# Editing a nanobody against an Fe-S metabolism associated protein

The target is an Fe-S metabolism associated domain-containing protein from Glycine subgen. Soja, possibly just one domain of it.

Target sequence: MFYLITMTNNALLTTSSFSSAKFSLFRKPNTFTINSNILCSESKLAHKLTSLTSEFTSLTQPIDRVKRLLHYASLLPHFADNERIPANRVGGCASQVWVVAEVDERRRMRFRADSDSEISKGFCWCLVWILDGAKPEEVLSVHRDDLANINVGLGMSLKAHSRTNTWHNVLFSMQTAAKGFLL

Starting nanobody, numbered sequentially rather than by an antibody scheme: QVQLVESGGGSVQAGGSLRLSCAASGRTISLYFVAWFRQAPGKERENVAVINPGGGSTYYAESVKGRFTISRDNAKNTVYLQMNSLKPEDTAVYYCAARRYYSNNYGSPEVYSYWGQGTQVTVSS

Here is the predicted structure of the unmutated complex.
């Protein structure tokens, strides 16, 4: 009973806001290479979040963010045609998005995703990269505001809000699946 | 592959109790969603209960809620259905079924990949 309570949204809010604010105040912005010889005190998920957020923040031109997402879309692994079925469909997205989720013997999440939209494929790649291999509880710790900087900010139109909704809906779908694998 | 064998069925008077077991072999069932279904003569197979791989989440049909309890013992590679306050309407063949991947449609038989052969439960007045 207590472990189910600790896997709720309360755990998501306590640690990430403290670390992020402190970290950004003490580092020079132009040093993005992390020395791999000193690592491993942070969770892999938290490190991936920080790394990807820093990458997109450093791309100051919106076109460069779009190019990076399209590059990531090209890296999305093959998704089987017979898995593009309604049971795997992410609801509320303007494009078609599919997600498949399972857990391995070490209770690590395994995600695969696809979309018929190249931009949505890029979002799928980013979410899979961050969340694949995390424990279900860690997947649930991610707040959608942690991913706001990966939104490419393609304008102030309703279309920009629709793409934000795609991120939120895919993350929500992956987190809903993670709840299905809680102890 | 996973093989499932149900046991614990039988005849009981109304108001009685039975405990069904679903023993898995071939692979550990600990990574699988496991469901109990039942089928009465002339009726369609219906979902009774579902348990997630960790055992922390369960789902019950309204007709059995409060009377039936699904549980799992991953060390014994076994899932149970405790059936209390049995009614004649609970008379059916009971099947266990298993699925590896998450699905938002737990109650549908077609999403399950592995099935046991079934065990008869008969509840007399």
């Amino acid at each position: 009973m207590f472990y189910l309570i600790t896997m709720t949204n309360n755990a998501l809010l306590t640690t990430s806001s403290f670390s992020s604010a402190k970290f950004s105040l003490f580092r020079k912005p132009n040093t993005f290479t992390i020395n791999s010889n000193i690592l491993c005190s942070e969770s892999k998920l938290a490190h991936k979040l920080t790394s990807l957020t820093s990458e997109f923040t450093s791309l100051t031109q919106p076109i460069d963010r779009v190019k990076r997402l399209l590059h990531y879309a090209s890296l999305l692994p093959h998704f089987a045609d017979n898995e593009r079925i309604p049971a795997n469909r992410v609801g509320g997205c303007a494009s078609q998005v599919w997600v498949v989720a399972e857990v391995d013997e070490r209770r690590r999440m395994r995600f695969r995703a696809d979309s018929d939209s190249e931009i949505s494929k890029g979002f799928c790649w980013c979410l899979v990269w961050i969340l694949d291999g995390a424990k279900p509880e860690e997947v649930l710790s991610v707040h959608r505001d942690d991913l706001a900087n990966i939104n490419v900010g393609l304008g102030m139109s309703l279309k920009a809000h629709s793409r934000t909704n795609t991120w939120h809906n895919v993350l929500f779908s992956m987190q809903t699946a993670a709840k299905g694998f809680l102890l | 592959q996973v093989q499932l064998v149900e046991s614990g069925g039988g005849s009981v008077q109304a108001g009685g109790s039975l405990r069904l077991s679903c023993a898995a072999s071939g692979r550990t069932i600990s990574l699988y969603f496991v469901a109990w279904f039942r089928q009465a003569p002339g009726k369609e197979r219906e979902n009774v209960a579902v348990i997630n791989p960790g055992g922390g989440s369960t789902y019950y049909a309204e007709s059995v809620k409060g009377r039936f309890t699904i549980s799992r013992d991953n060390a014994k590679n076994t899932v149970y259905l405790q059936m209390n306050s049995l009614k004649p309407e609970d008379t059916a063949v009971y099947y266990c079924a298993a699925r590896r991947y998450y699905s938002n449609n737990y109650g549908s038989p077609e999403v399950y990949s592995y099935w046991g052969q079934g065990t008869q439960v008969t509840v007399s007045s």

Every structure and binding effect described here is predicted by computation, not measured.

## CDR1 and the target's E102 to E105 stretch

The first variant combines L31->R, R100->Y and N104->A. In the starting design, our first parent, CDR1 residue L31 rests against target D104 and E105. In CDR3, R100 forms a salt bridge with target E102 and hydrogen-bonds to the V103 backbone, while N104 grazes target A87. Versus the parent, this variant is probably a much weaker binder. It has no reliably modelled position on the target. Losing the arginine's polar contacts could matter, but the edits cannot be separated here.

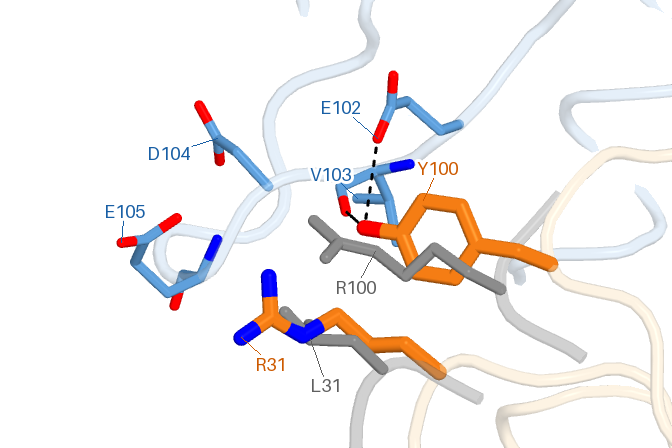
Binder edits R100->Y and L31->R beside target E102 to E105, with old side chains in gray, new ones in orange and target residues in blue. These views use one predicted model apiece and draw its polar contacts as dashes; the text goes by what most predictions agree on, which may be fewer bonds.

L31->K alone puts a positive charge in place of the leucine lying against target D104 and E105. Applied to the parent, it is predicted to strongly disfavor binding. Again, no dependable binding mode emerges. Acidic neighbors evidently do not guarantee that a lysine will suit the site.

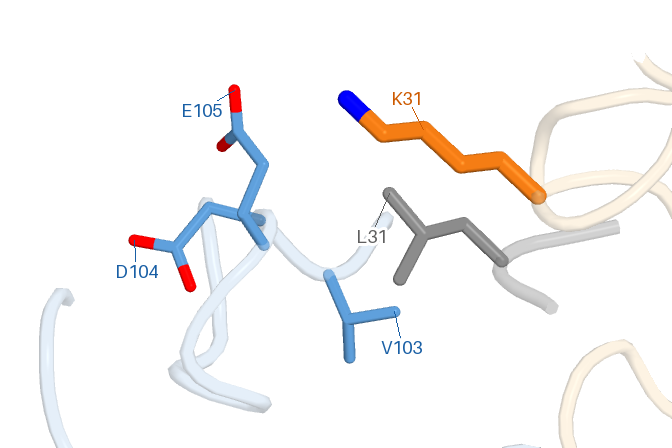
Binder edit L31->K beside target V103, D104 and E105.

L31->F replaces the same leucine with an aromatic ring. With this edit, the modelled binder appears to hold the target far less tightly, and its placement is uncertain. Since charged and nonpolar replacements both fare badly, leucine's compact, branched shape may be what matters. The parent remains the starting design.

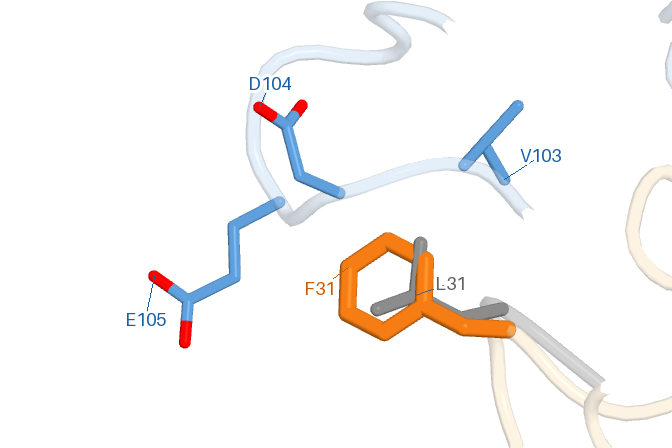
Binder edit L31->F beside target V103, D104 and E105.

## CDR3 and the surfaces around it

Next come Y101->S, Y102->W and N104->P. Binder Y101 lies against target V100 and E102, and N104 skims A87. Binder Y102 pairs its backbone with target A101 and lays its ring against T176, A177, G180 and F181. If these edits are engineered in, the target is expected to find the binder a tighter partner, so this variant becomes the parent.

W102 keeps the backbone pairing and packs against target A101, T176, A177 and F181. S101 still touches E102, and P104 only brushes A87. The larger indole may cover the mostly nonpolar patch between strand and helix more fully, and proline may stiffen the loop, but no single edit can be credited.

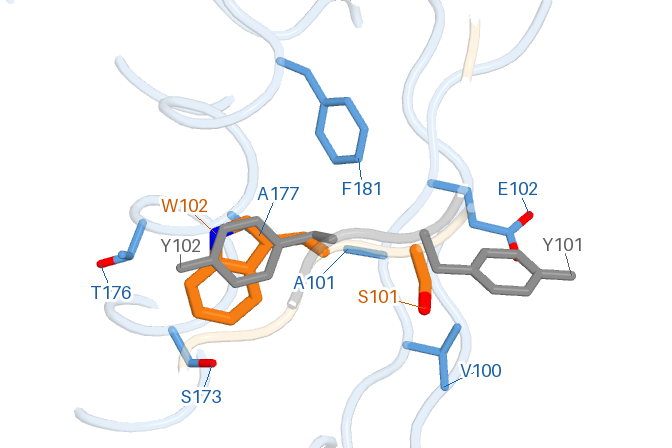
Binder edits Y102->W and Y101->S with target V100 to E102, S173, T176, A177 and F181.

S103->Y enlarges a binder serine that hydrogen-bonds to the backbone of target A87. The predicted consequence is weakened binding. The tyrosine leans on A87 without that bond. Elsewhere, binder F33 loses contact with target G180, and R100 loses its salt bridge to E102. A bulky ring here probably disturbs how the rest of the binder sits, so serine stays.

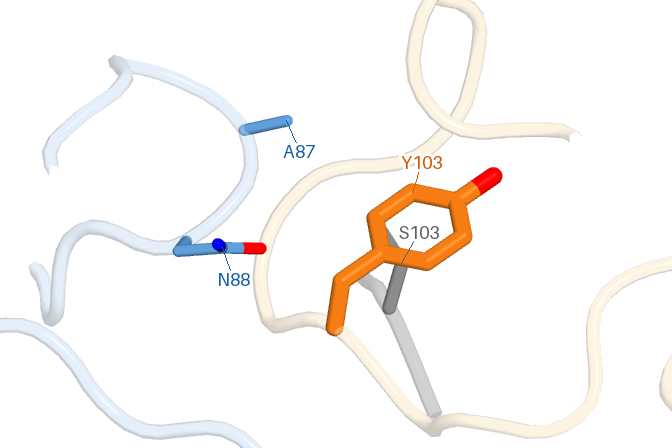
Binder edit S103->Y with target A87 and N88.

## CDR2 and the target's C-terminal end

P53->T alters a CDR2 proline resting on target F181. This variant is predicted to bind about as well as the parent. Threonine keeps the F181 contact and adds a hydrogen bond to the G180 backbone. That bond may simply offset the loss of proline's rigidity, or replace a bond to water. The edit is not carried forward.

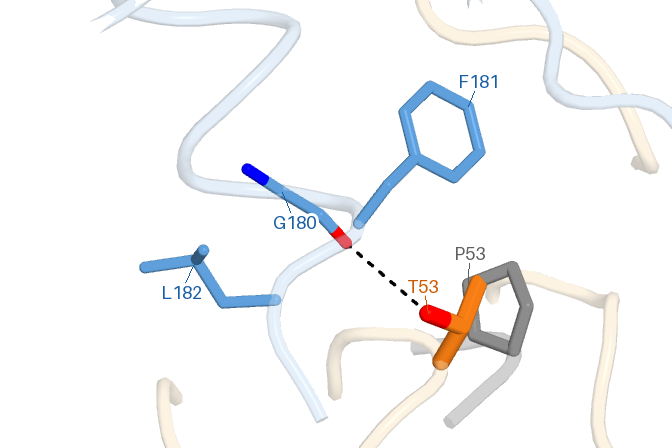
Binder edit P53->T with target G180, F181 and L182.

## The edges of the interface

R99->Y changes a CDR3 arginine that only lightly contacts target N88. Versus the parent, the variant is probably the weaker binder. The tyrosine gains a hydrogen bond to target E83, so the contacts do not explain the decline. Arginine's charge or flexibility may suit this acidic neighborhood better, and it stays.

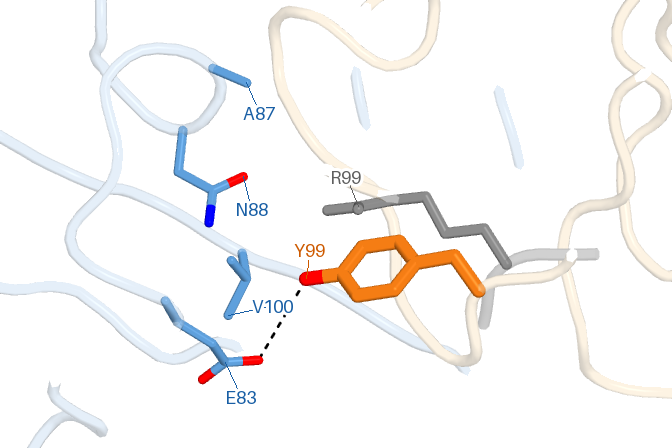
Binder edit R99->Y with target E83, A87, N88 and V100.

F33->V, N52->V and N105->F touch all three CDRs. Binder F33 packs against target G180 and F181, N52 hydrogen-bonds to the G180 backbone, and N105 grazes P86 and A87. Applied to the parent, the set is computed to disfavor binding.

V33 makes no lasting contact, and V52, which has no polar side chain, merely brushes G180. The binder shifts, with F105 settling against target P86 and A87 and P53 reaching V103. The added packing probably fails to repay the loosened grip on the helix end. The parent is unchanged.

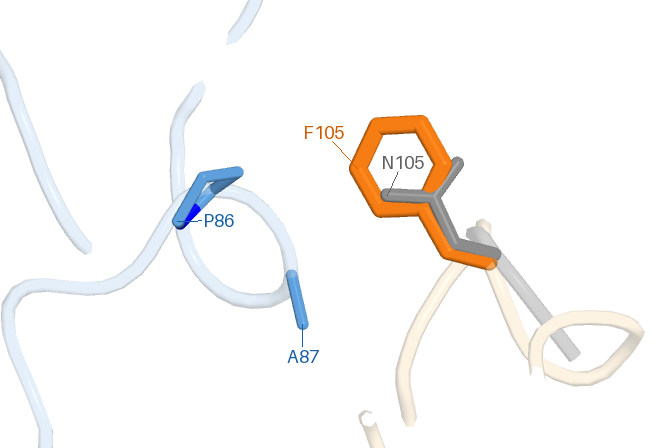
Binder edit N105->F with target P86 and A87.

The next variant carries L31->F, S57->R and R100->L. In the parent, L31 contacts target E105, and S57 in CDR2 skims K179. R100 packs against target E102, pairs with its charge and hydrogen-bonds to the V103 backbone. With these edits, the modelled binder appears to bind much less tightly.

F31 still meets E105, and R57 lies along K179 and bonds to its backbone. L100 touches E102 but can make neither of arginine's polar interactions. That loss is a plausible cause, as is L31->F, which was damaging alone in the starting design.

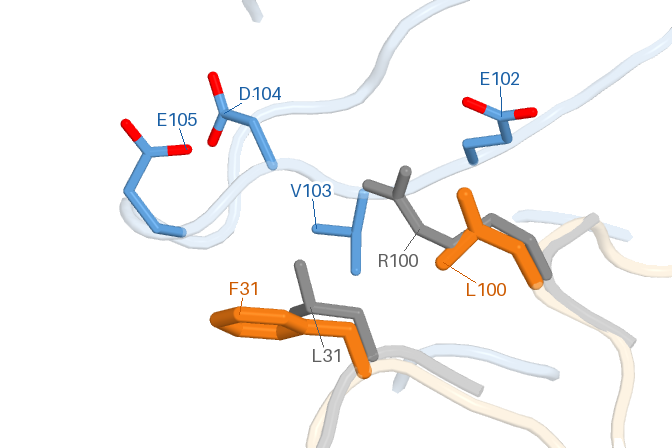
Binder edits R100->L and L31->F with target E102 to E105.

## The target's strand, helix and tail

P53->V, S101->K and W102->Q come together. Binder P53 rests on target F181 and S101 on E102, while W102 spans A101, T176, A177 and F181. If these edits are introduced, the target is predicted to find the binder a far looser partner. No trustworthy arrangement of the complex is found. Trading a broad indole for polar glutamine probably leaves the nonpolar patch poorly covered, though the other edits may contribute.

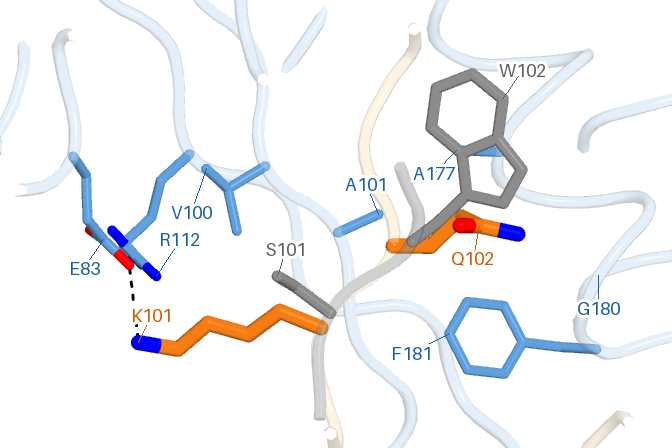
Binder edits W102->Q and S101->K amid target E83, V100, A101, R112, A177, G180 and F181.

S57->R is now tried alone, replacing the serine that just reaches target K179. The predicted consequence is strengthened binding, and this variant becomes the parent. The arginine packs against target L182, probably because its long aliphatic stem reaches a surface that serine cannot. This also suggests that the earlier triple containing S57->R suffered from its other edits. A poor combination can hide a useful change.

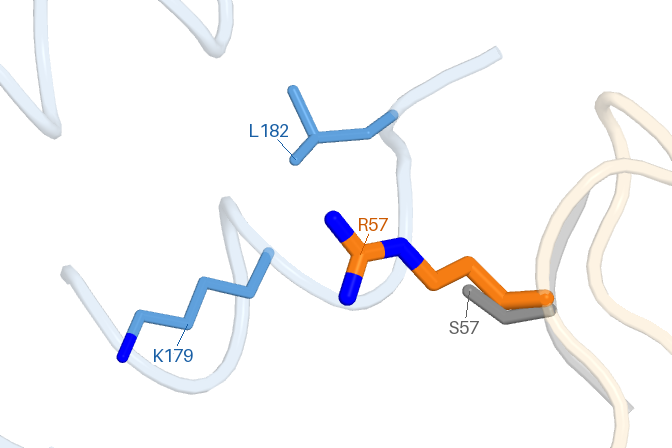
Binder edit S57->R with target K179 and L182.

G54->L, R100->M and W102->S follow. Binder G54 grazes target L183, and R100 lies against E102 and bonds to the V103 backbone. W102 pairs with the A101 backbone and covers T176, A177 and F181. This variant is expected to bind far more loosely than the parent.

The binder shifts, L54 meets target R107, and M100 only skims A101, E102 and F181. S102 keeps the backbone pairing, still touches A177 and F181, and adds a hydrogen bond to the A177 backbone. Those bonds apparently cannot make up for the combined loss of the indole, the arginine and glycine's flexibility. None of the edits is kept.

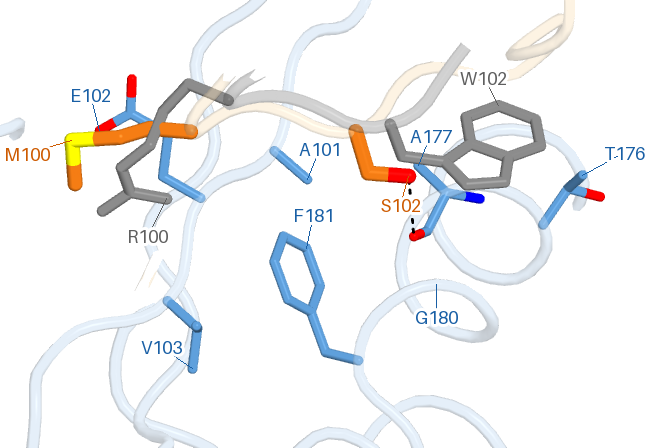
Binder edits W102->S and R100->M with target A101 to V103, T176, A177, G180 and F181.

## CDR3 and the target's I85 to R89 segment

Y106->F removes the hydroxyl from a CDR3 tyrosine that has no persistent target contact. Versus the parent, the variant is probably the stronger binder, and it becomes the new parent.

F106 makes no persistent contact either, but the binder repositions. S101 gains a hydrogen bond to target E102, W102 packs against A101, and S103 swaps its bond to the A87 backbone for one to N88. Binder L31 lets go of target D104, and R99 loses a hydrogen bond to N88. The effect seems indirect, perhaps through the shape of CDR3.

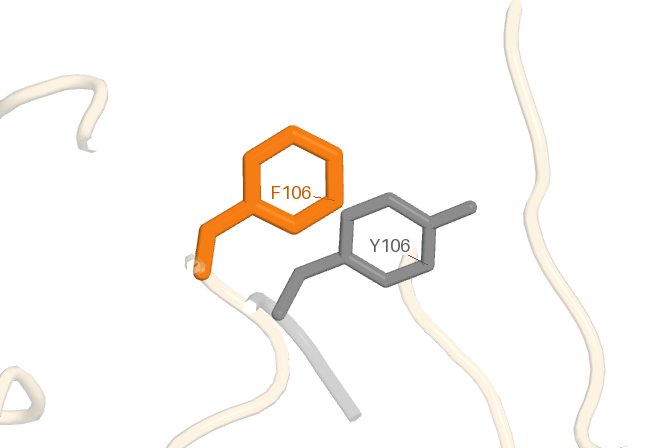
Binder edit Y106->F, with no target residue near enough to be drawn.

L31->R, S103->A and E110->M are tested together. Binder L31 rests on target E105, and S103 hydrogen-bonds to N88. E110 packs against target I85 and A87 and bonds to the A87 backbone. Applied to the parent, these edits are predicted to strongly disfavor binding.

R31 forms a salt bridge with E105, but A103 only brushes A87, M110 loses steady contact, and S101 no longer bonds to E102. The new charge pair probably cannot replace the lost hydrogen bonds, and leucine may still be the better shape at position 31. The parent stands.

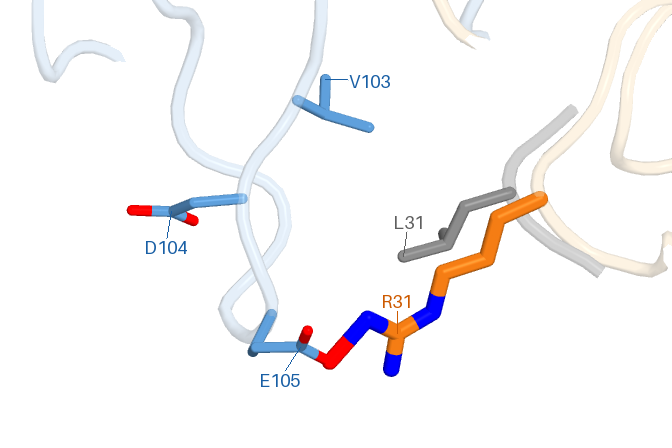
Binder edit L31->R beside target V103, D104 and E105.

N52->F, S101->F and E110->W replace polar side chains with aromatic ones. Binder N52 hydrogen-bonds to the backbones of target G180 and L182, S101 bonds to E102, and E110 holds I85 and A87. With these edits, the modelled binder appears to bind far less tightly and is set aside.

F52 packs against G180 and F101 against A101 and E102, while W110 hardly reaches I85. The hydrogen bonds at all three positions disappear. Binder F33 also leaves target G180, and W102 leaves F181. The added bulk likely pushes the central aromatic residues out of place.

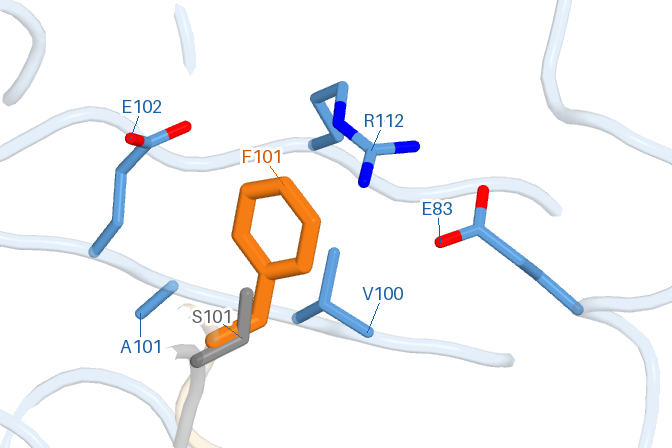
Binder edit S101->F with target E83, V100, A101, E102 and R112.

## The resulting design

The best design carries S57->R, Y101->S, Y102->W, N104->P and Y106->F. It is predicted to bind far better than the starting nanobody, through a confidently modelled interface.

Its sequence: QVQLVESGGGSVQAGGSLRLSCAASGRTISLYFVAWFRQAPGKERENVAVINPGGGRTYYAESVKGRFTISRDNAKNTVYLQMNSLKPEDTAVYYCAARRSWSPNFGSPEVYSYWGQGTQVTVSS

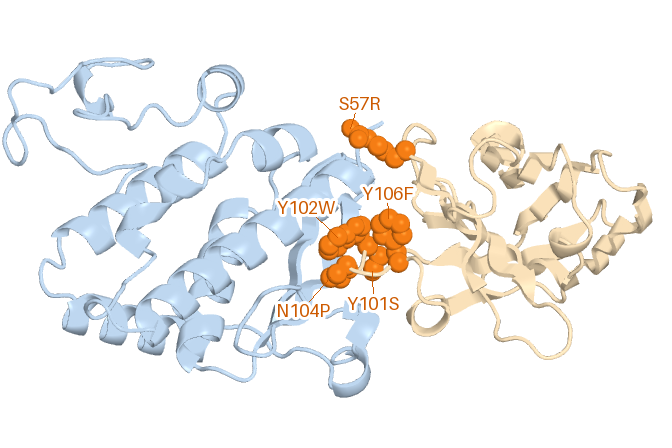
The whole final complex, with the target in pale blue, the binder in pale orange and side chains that differ from the start as orange spheres.

## What this target wants

The predictions favor a large aromatic residue at binder position 102, tryptophan in the best design, paired with the backbone of target A101 and covering T176, A177 and F181. Binder F33 and P53 add packing around target F181, and threonine is tolerated at 53.

Around that core, they favor side chains that can hydrogen-bond: binder N52 to the backbones of target G180 and L182, R100 to the V103 backbone, S101 to E102, S103 to N88, and E110 to the A87 backbone. Much of this evidence comes from combined edits, so individual contributions are uncertain. Binder P104 packs against target N88 and R89, and N105 pairs its backbone with A87.

At the edges, the predictions favor leucine at 31, arginine at 57 and 99, and phenylalanine at 106, although R57 and F106 are not among the best design's main contacts. They argue against longer or bulkier residues at 31, tyrosine at 103, shrinking the aromatics at 33 and 102, and trading the surrounding hydrogen bonds for nonpolar bulk.